Mutating a minibinder against an archaeal RNA 2',3'-cyclic phosphodiesterase

The starting design is a helical minibinder of 94 residues, set against an archaeal RNA 2',3'-cyclic phosphodiesterase. Every structure and outcome here is a computer prediction of binding, not a measurement.

Target: MRLFVAVDIDEEVKKNIEPLLLKLSKLQGVKPVERENLHVTLMFLGEVDESRLDEIGSALSKVRFSPFRISLKGVGKFPERGDARVVWIGIEKEDDIRELAEKVYSELKRLGFRRDKEFVAHLTVARVKRKNREIEGVIKEFEENDFGEMLVRNFKLKQSILKPTGPVYKDVRIFEASS

Starting binder: GLTIEEKFEKVLEFILDVLESIGWSKEEVKKEKQLQKYIKEIREAFFKGDIAKAEEAFKKAFLHAEKELGKTFAPEDAMHAPIDDFIILVQTLL

In silico complex, binder last:
């Protein structure tokens, strides 16, 4: 199973993102993330044997956090220079979500999981399949856009199923914040 | 249909396109020994139908390419977008 840990995006923030997704959908070679798939990844686990699900779930259940807010603002691309392959929304107020990601990593590191890069909070909104020079214009239009604020009250263990049409995500388990 | 070697040529074109997008020309890739080693590992894994090993080698190539440029282009999630595309391509060809 391809597994990852993520925070799903609230409906109000998704609604605010829809104009950007629509603009990107009109660009040849650009595939917007489906709104139901919008998420902030905390950690990728990669390919994991299904027999390890219970131990992963138990480790993640030890993560303690209080609900916190994040602010979604601005648009950028990967790579920063050259032809874009990914378009993303930035996250302000990232200290709390970074702390949550570090707690998740700390628990999963004990099980032998490793991350390849330090956590940077962001929200992927499109994947680029073919070069399109109009992407920079769309990024510029939304560069300082405020997509709103949301309360993070849980995170999820999710499965990624890679299909020819793109990834399909399934919720495996939910982990609630402490009240 | 395509031979296994012709199929790998499509995989190689994708790898080179990704590396070019982060700042590596085809000529630079040809001269960089570690990238060539990872590309060879991807080829061997592909010929064996070992998608997991091909993915691992592609990820190593990407991380090495970033490190040699002294740049961090993407957060881990954004790095996984081209990795997902690579896996889908390999699955489709195999």
């Amino acid at each position: 199973m391809r597994l990852f840990v993520a925070v799903d995006i609230d409906e109000e923030v998704k609604k605010n993102i829809e104009p950007l997704l629509l603009k990107l959908s009109k660009l040849q070679g650009v595939k917007p993330v489906e709104r139901e798939n919008l998420h902030v990844t905390l950690m990728f686990l990669g390919e994991v044997d299904e027999s390890r699900l219970d131990e992963i779930g138990s480790a993640l259940s030890k993560v303690r956090f209080s609900p916190f807010r994040i602010s979604l603002k601005g648009v950028g691309k990967f790579p920063e220079r050259g032809d874009a392959r990914v378009v993303w929304i930035g996250i302000e107020k990232e200290d709390d979500i970074r702390e949550l990601a570090e707690k998740v990593y700390s628990e999963l590191k004990r099980l032998g999981f490793r991350r390849d890069k330090e956590f940077v909070a962001h929200l992927t909104v499109a994947r680029v399949k073919r070069k399109n020079r109009e992407i920079e214009g769309v990024i510029k239009e939304f560069e300082e856009n405020d997509f709103g604020e949301m309360l993070v009250r849980n995170f999820k263990l999710k499965q990624s199923i890679l299909k020819p049409t793109g990834p399909v995500y399934k919720d495996v388990r939910i982990f609630e914040a402490s009240s | 249909g395509l031979t296994i070697e012709e199929k790998f040529e499509k995989v190689l074109e994708f790898i080179l396109d990704v590396l070019e997008s982060i700042g590596w020309s085809k000529e630079e890739v040809k001269k960089e020994k570690q990238l060539q080693k990872y590309i060879k590992e991807i080829r061997e894994a592909f010929f064996k139908g070992d998608i997991a090993k091909a993915e691992e080698a592609f990820k190593k190539a990407f991380l090495h390419a970033e490190k040699e440029l002294g740049k961090t282009f993407a957060p881990e999630d954004a790095m996984h977008a081209p990795i997902d595309d690579f896996i889908i391509l390999v699955q489709t060809l195999l």

The binder's fifth helix lies across the target's strands, where binder Asp77 hydrogen-bonds to target Thr41, His122 and Thr124. The preceding loop rests on target Phe78 and Pro79, while the first and fourth helices add salt bridges. Each candidate mutates the best design so far and is compared with it.

1. What happens with Thr72→Asp and Phe73→Ile in the binder's loop? Thr72 grazes target Lys117, and Phe73 rests on target Phe78 and Pro79. Result: predicted binding is about the same, and the starting design stays. Ile73 packs against target Lys117 instead, while Asp72 sits near the like charge of target Glu80.

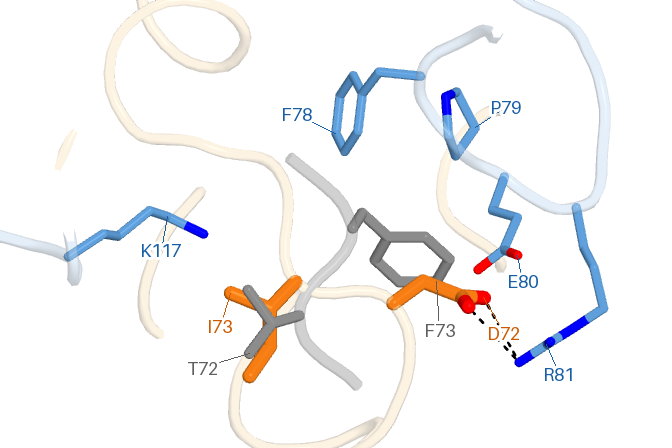
Thr72→Asp and Phe73→Ile near target Phe78, Pro79, Glu80 and Lys117, with old side chains gray, new ones orange and target residues blue. Only one of the repeated predictions is pictured each time, with dashes for its possible hydrogen bonds; a bond that most other predictions lack is treated as absent in the text.

2. How does Ala74→Tyr fare? This loop alanine touches target Phe78 and hydrogen-bonds through its backbone to target Lys117. Result: the candidate is neither a better nor a poorer predicted binder, and is set aside. Tyrosine keeps both interactions and reaches target Pro79 and Arg85, yet the wider contact brings no clear gain.

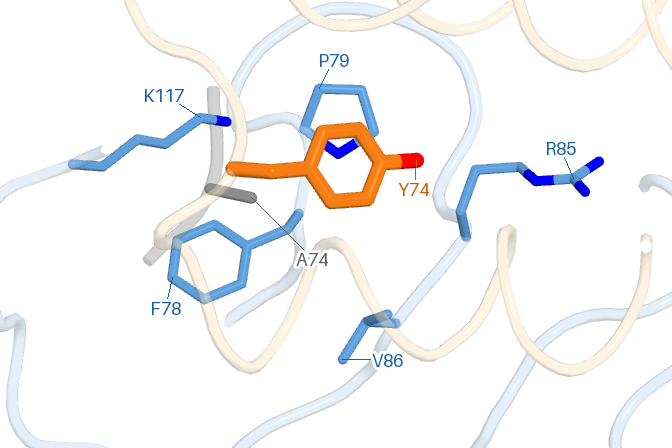
Ala74→Tyr beside target Phe78, Pro79, Arg85 and Lys117.

3. What does Ala81→Gly do in the fifth helix? The alanine's methyl group sits against target Arg127. Result: the prediction hardly moves, so alanine stays. Glycine only brushes that arginine, and binder Asp84 loses its salt bridge to it, suggesting that neither contact is essential.

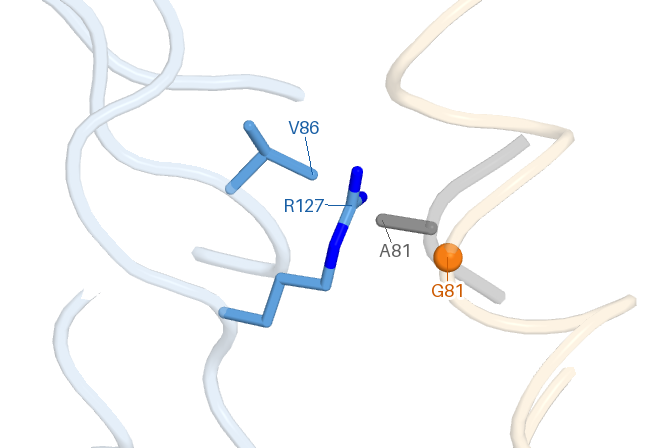
Ala81→Gly near target Val86 and Arg127.

4. What about Asp84→Thr, one turn along? The aspartate forms salt bridges with target Arg2 and Arg127 and packs against target Leu162. Result: this is a comparable predicted binder and is not kept. Threonine gives up the salt bridges and scarcely reaches the leucine, so this charge appears dispensable.

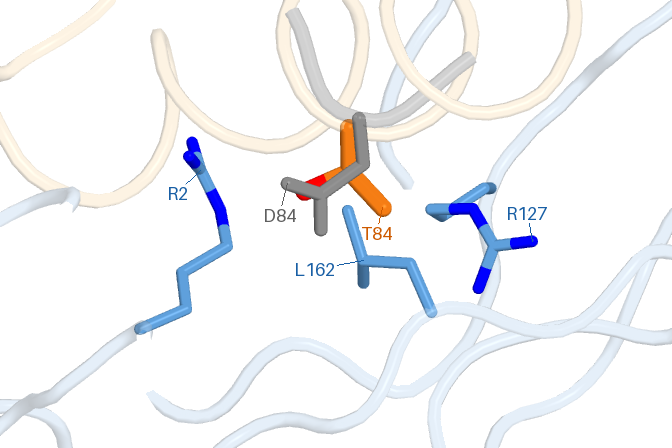
Asp84→Thr near target Arg2, Arg127 and Leu162.

5. How do Glu66→Phe and Asp84→Ser work together? Glu66, in the fourth helix, pairs with target Lys117, and Asp84 with target Arg2 and Arg127. Result: the pair makes a poorer predicted binder and is dropped. Phe66 meets target Phe78, Ser84 loses its salt bridges, and binder Glu76 shifts from target Arg115 and Asp116 to pair with target Lys117. Since threonine was tolerated at 84, suspicion falls on Phe66, though neither mutation is tested alone.

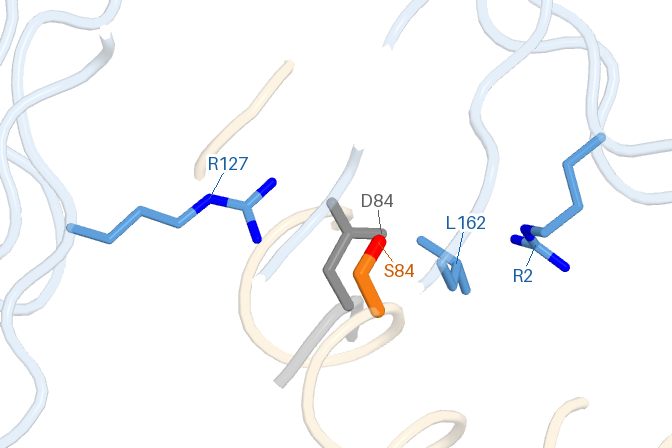
Asp84→Ser near target Arg2, Arg127 and Leu162.

6. What follows from Glu55→His and Lys59→Trp? These fourth-helix residues form salt bridges with target Arg2 and Asp116, respectively. Result: the candidate is a poorer predicted binder, so both originals stay. His55 makes only glancing contact, while Trp59 packs against and hydrogen-bonds to target Asp116. Losing the charge pairs may be the cost, but their shares cannot be separated.

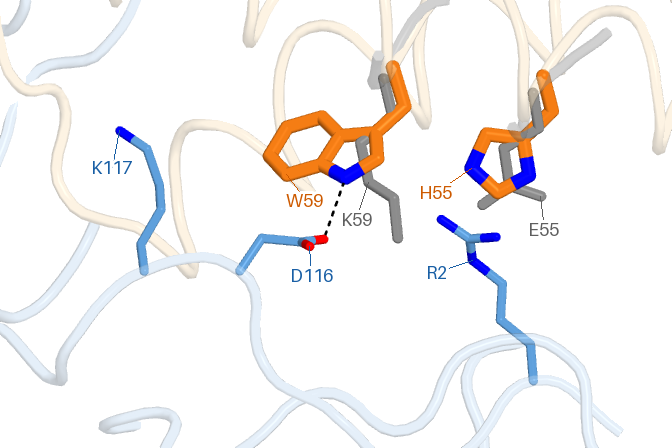
Glu55→His and Lys59→Trp near target Arg2, Asp116 and Lys117.

7. Where does Glu76→Leu lead? Early in the fifth helix, Glu76 lies against target Arg115 and Lys117 and hydrogen-bonds to the backbone of target Asp116, close to that residue's negative charge. Result: predicted binding stays level, and glutamate remains. Leucine packs on target Phe44, while binder Asp77 loses its hydrogen bond to target His122. Relief from charge repulsion may offset the lost bonds.

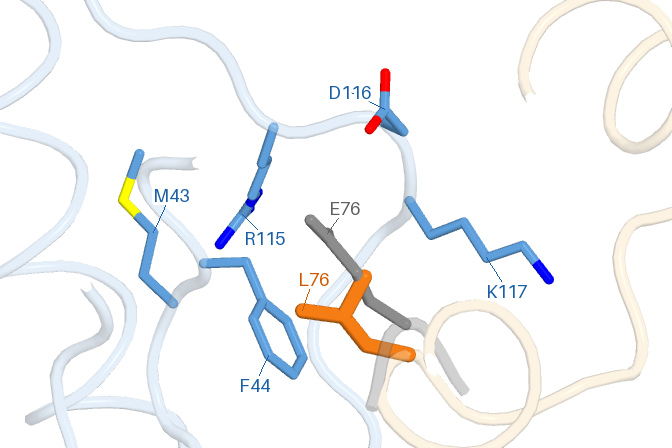
Glu76→Leu among target Phe44, Arg115, Asp116 and Lys117.

8. What comes of Ile22→Tyr and Phe62→Trp? From the first and fourth helices, both original residues touch target Phe78. Result: the candidate is a similar predicted binder and is left behind. Tyr22 moves to target Pro79 and Arg85, and Trp62 to target Lys117, so the larger rings seem merely to trade contacts.

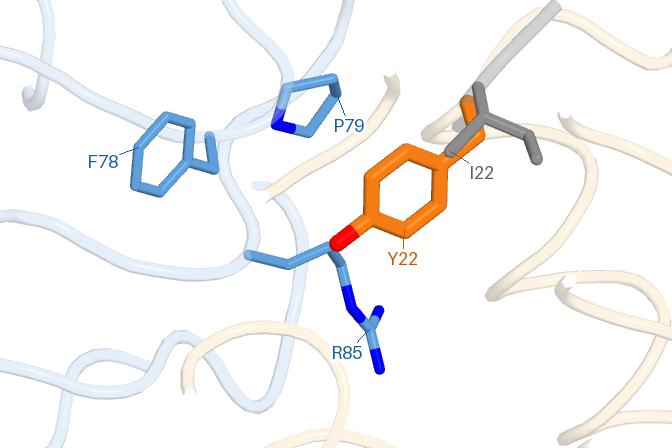
Ile22→Tyr near target Phe78, Pro79 and Arg85.

9. What is the effect of Pro82→Phe? This proline sits within the fifth helix and has no consistent contact with the target. Result: the candidate is a better predicted binder and becomes the best design so far. Phe82 packs against target Arg85 and Val86. Binder Ser21 gains a hydrogen bond to that arginine, while binder Ala74 leaves target Phe78. The new packing probably helps, as may removing a proline, which cannot donate a helical backbone hydrogen bond.

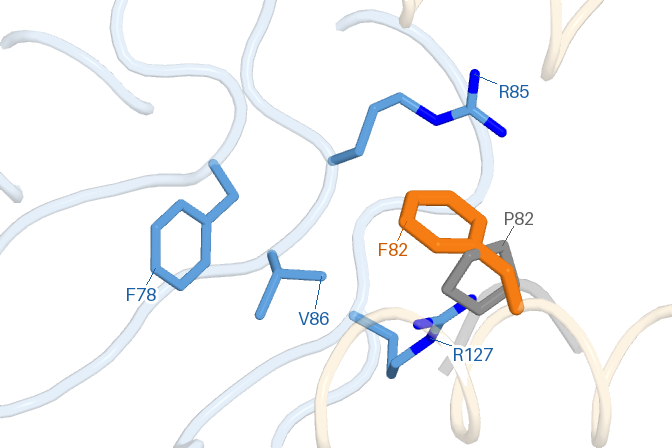
Pro82→Phe beside target Phe78, Arg85, Val86 and Arg127.

10. With Phe82 in place, how do Asp77→Glu and Ala81→Leu fare? Asp77 hydrogen-bonds to target His122 and Thr124, and Ala81 contacts target Arg127. Result: together they give a better predicted binder, and both are carried forward. Glu77 preserves those hydrogen bonds, while Leu81 spreads across target Val86, Thr124 and Arg127. Binder Ile88 also reaches target Leu162. Fuller packing against the strands is a plausible reason, but neither mutation can be credited separately.

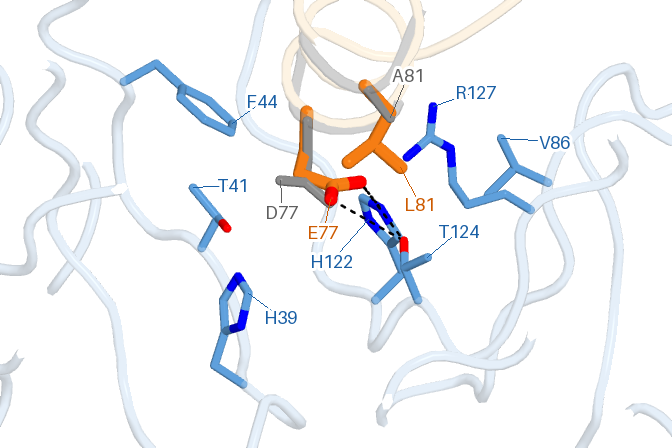
Asp77→Glu and Ala81→Leu against target Thr41, Val86, His122, Thr124 and Arg127.

11. Does Val90→Leu matter? This valine, late in the fifth helix, makes no lasting contact with the target. Result: predicted binding is essentially unchanged, and valine stays. Leucine also remains clear of the target, which likely explains the indifference.

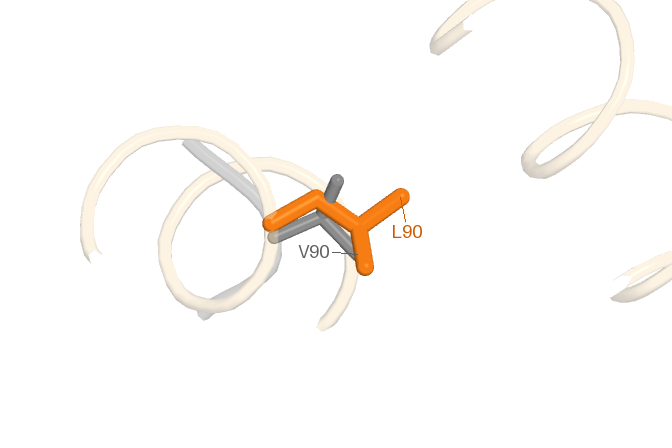
Val90→Leu, with no target residue close enough to draw.

12. What about Phe73→Ile with Leu81→His? Phe73 now rests on target Pro79 and Arg85, and Leu81 on target Val86, Thr124 and Arg127. Result: the candidate ties as a predicted binder and is not adopted. His81 retains the packing and adds hydrogen bonds to target Thr124 and Arg127, while Ile73 scarcely touches the target. Position 81 seems to accept a polar ring, although gains and losses could be cancelling.

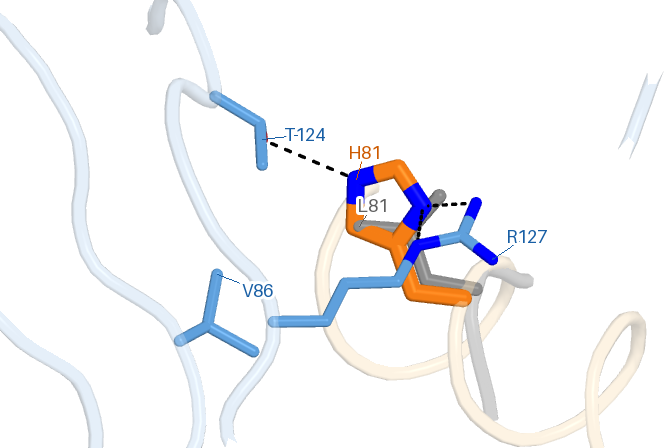
Leu81→His against target Val86, Thr124 and Arg127.

13. How do Lys59→Arg and Gln91→Arg compare? Lys59 pairs with target Asp116, and Gln91, near the binder's end, skims target Leu162. Result: there is no clear change in predicted binding, and neither is kept. Arg59 maintains the salt bridge and Arg91 remains peripheral, so either positive side chain appears to serve at 59.

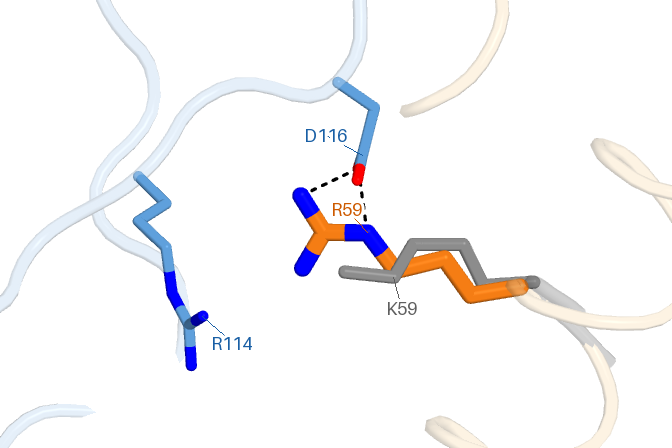
Lys59→Arg near target Arg114 and Asp116.

14. What does Ala74→Tyr do in the current design? The alanine now contributes only its backbone hydrogen bond to target Lys117. Result: this is a better predicted binder, and it takes over as the best design so far. Tyr74 keeps that bond and covers target Phe78, Pro79 and Arg85, though binder Ser21 loses its hydrogen bond to the arginine. Tyrosine made the same contacts in candidate 2 without benefit. It may matter now because position 74 had lost touch with target Phe78 when Phe82 arrived.

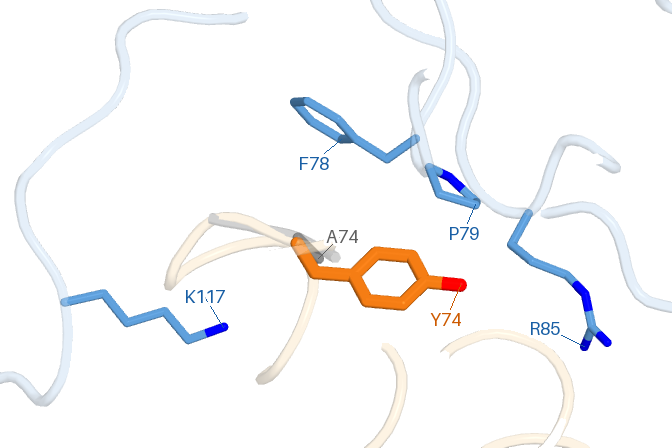
Ala74→Tyr beside target Phe78, Pro79, Arg85 and Lys117.

15. What happens with Phe73→Met next door? The phenylalanine now packs only against target Pro79. Result: the two designs are about equal as predicted binders, so phenylalanine stays. Methionine makes the same contact, suggesting that an aromatic ring is optional here.

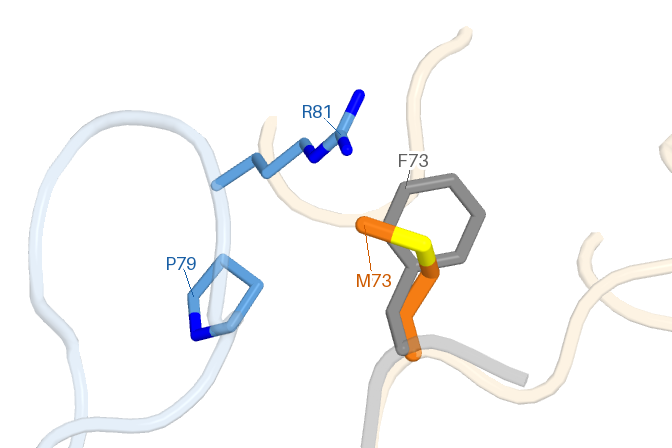
Phe73→Met near target Pro79 and Arg81.

The best design overall is candidate 14, carrying Ala74→Tyr, Asp77→Glu, Ala81→Leu and Pro82→Phe. It is a far better predicted binder than the starting design, and its interface is modelled with confidence.

Final binder: GLTIEEKFEKVLEFILDVLESIGWSKEEVKKEKQLQKYIKEIREAFFKGDIAKAEEAFKKAFLHAEKELGKTFYPEEAMHLFIDDFIILVQTLL

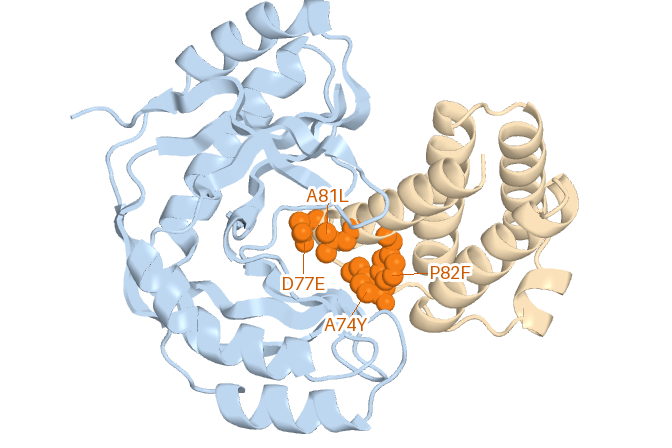
The final complex, with the target pale blue, the binder pale orange and the side chains that differ from the start as orange spheres.

So what does this target want? The predictions favor substantial side chains on the binder's fifth helix and preceding loop. Phenylalanine at 82 packs on target Arg85, and tyrosine at 74 covers target Phe78, Pro79 and Arg85, helping once the other mutations are present. Glutamate at 77, hydrogen-bonded to target His122 and Thr124, is favored together with leucine at 81 over target Val86, Thr124 and Arg127. Histidine may also serve at 81.

Around this patch, the predictions favor keeping binder Glu55, a positive residue at 59 and Glu66, opposite target Arg2, Asp116 and Lys117, although that evidence comes from paired mutations. Binder positions 73, 76, 84 and 90 appear more forgiving. Avoid proline at 82, and be wary of trading the fourth helix's salt bridges for aromatic rings.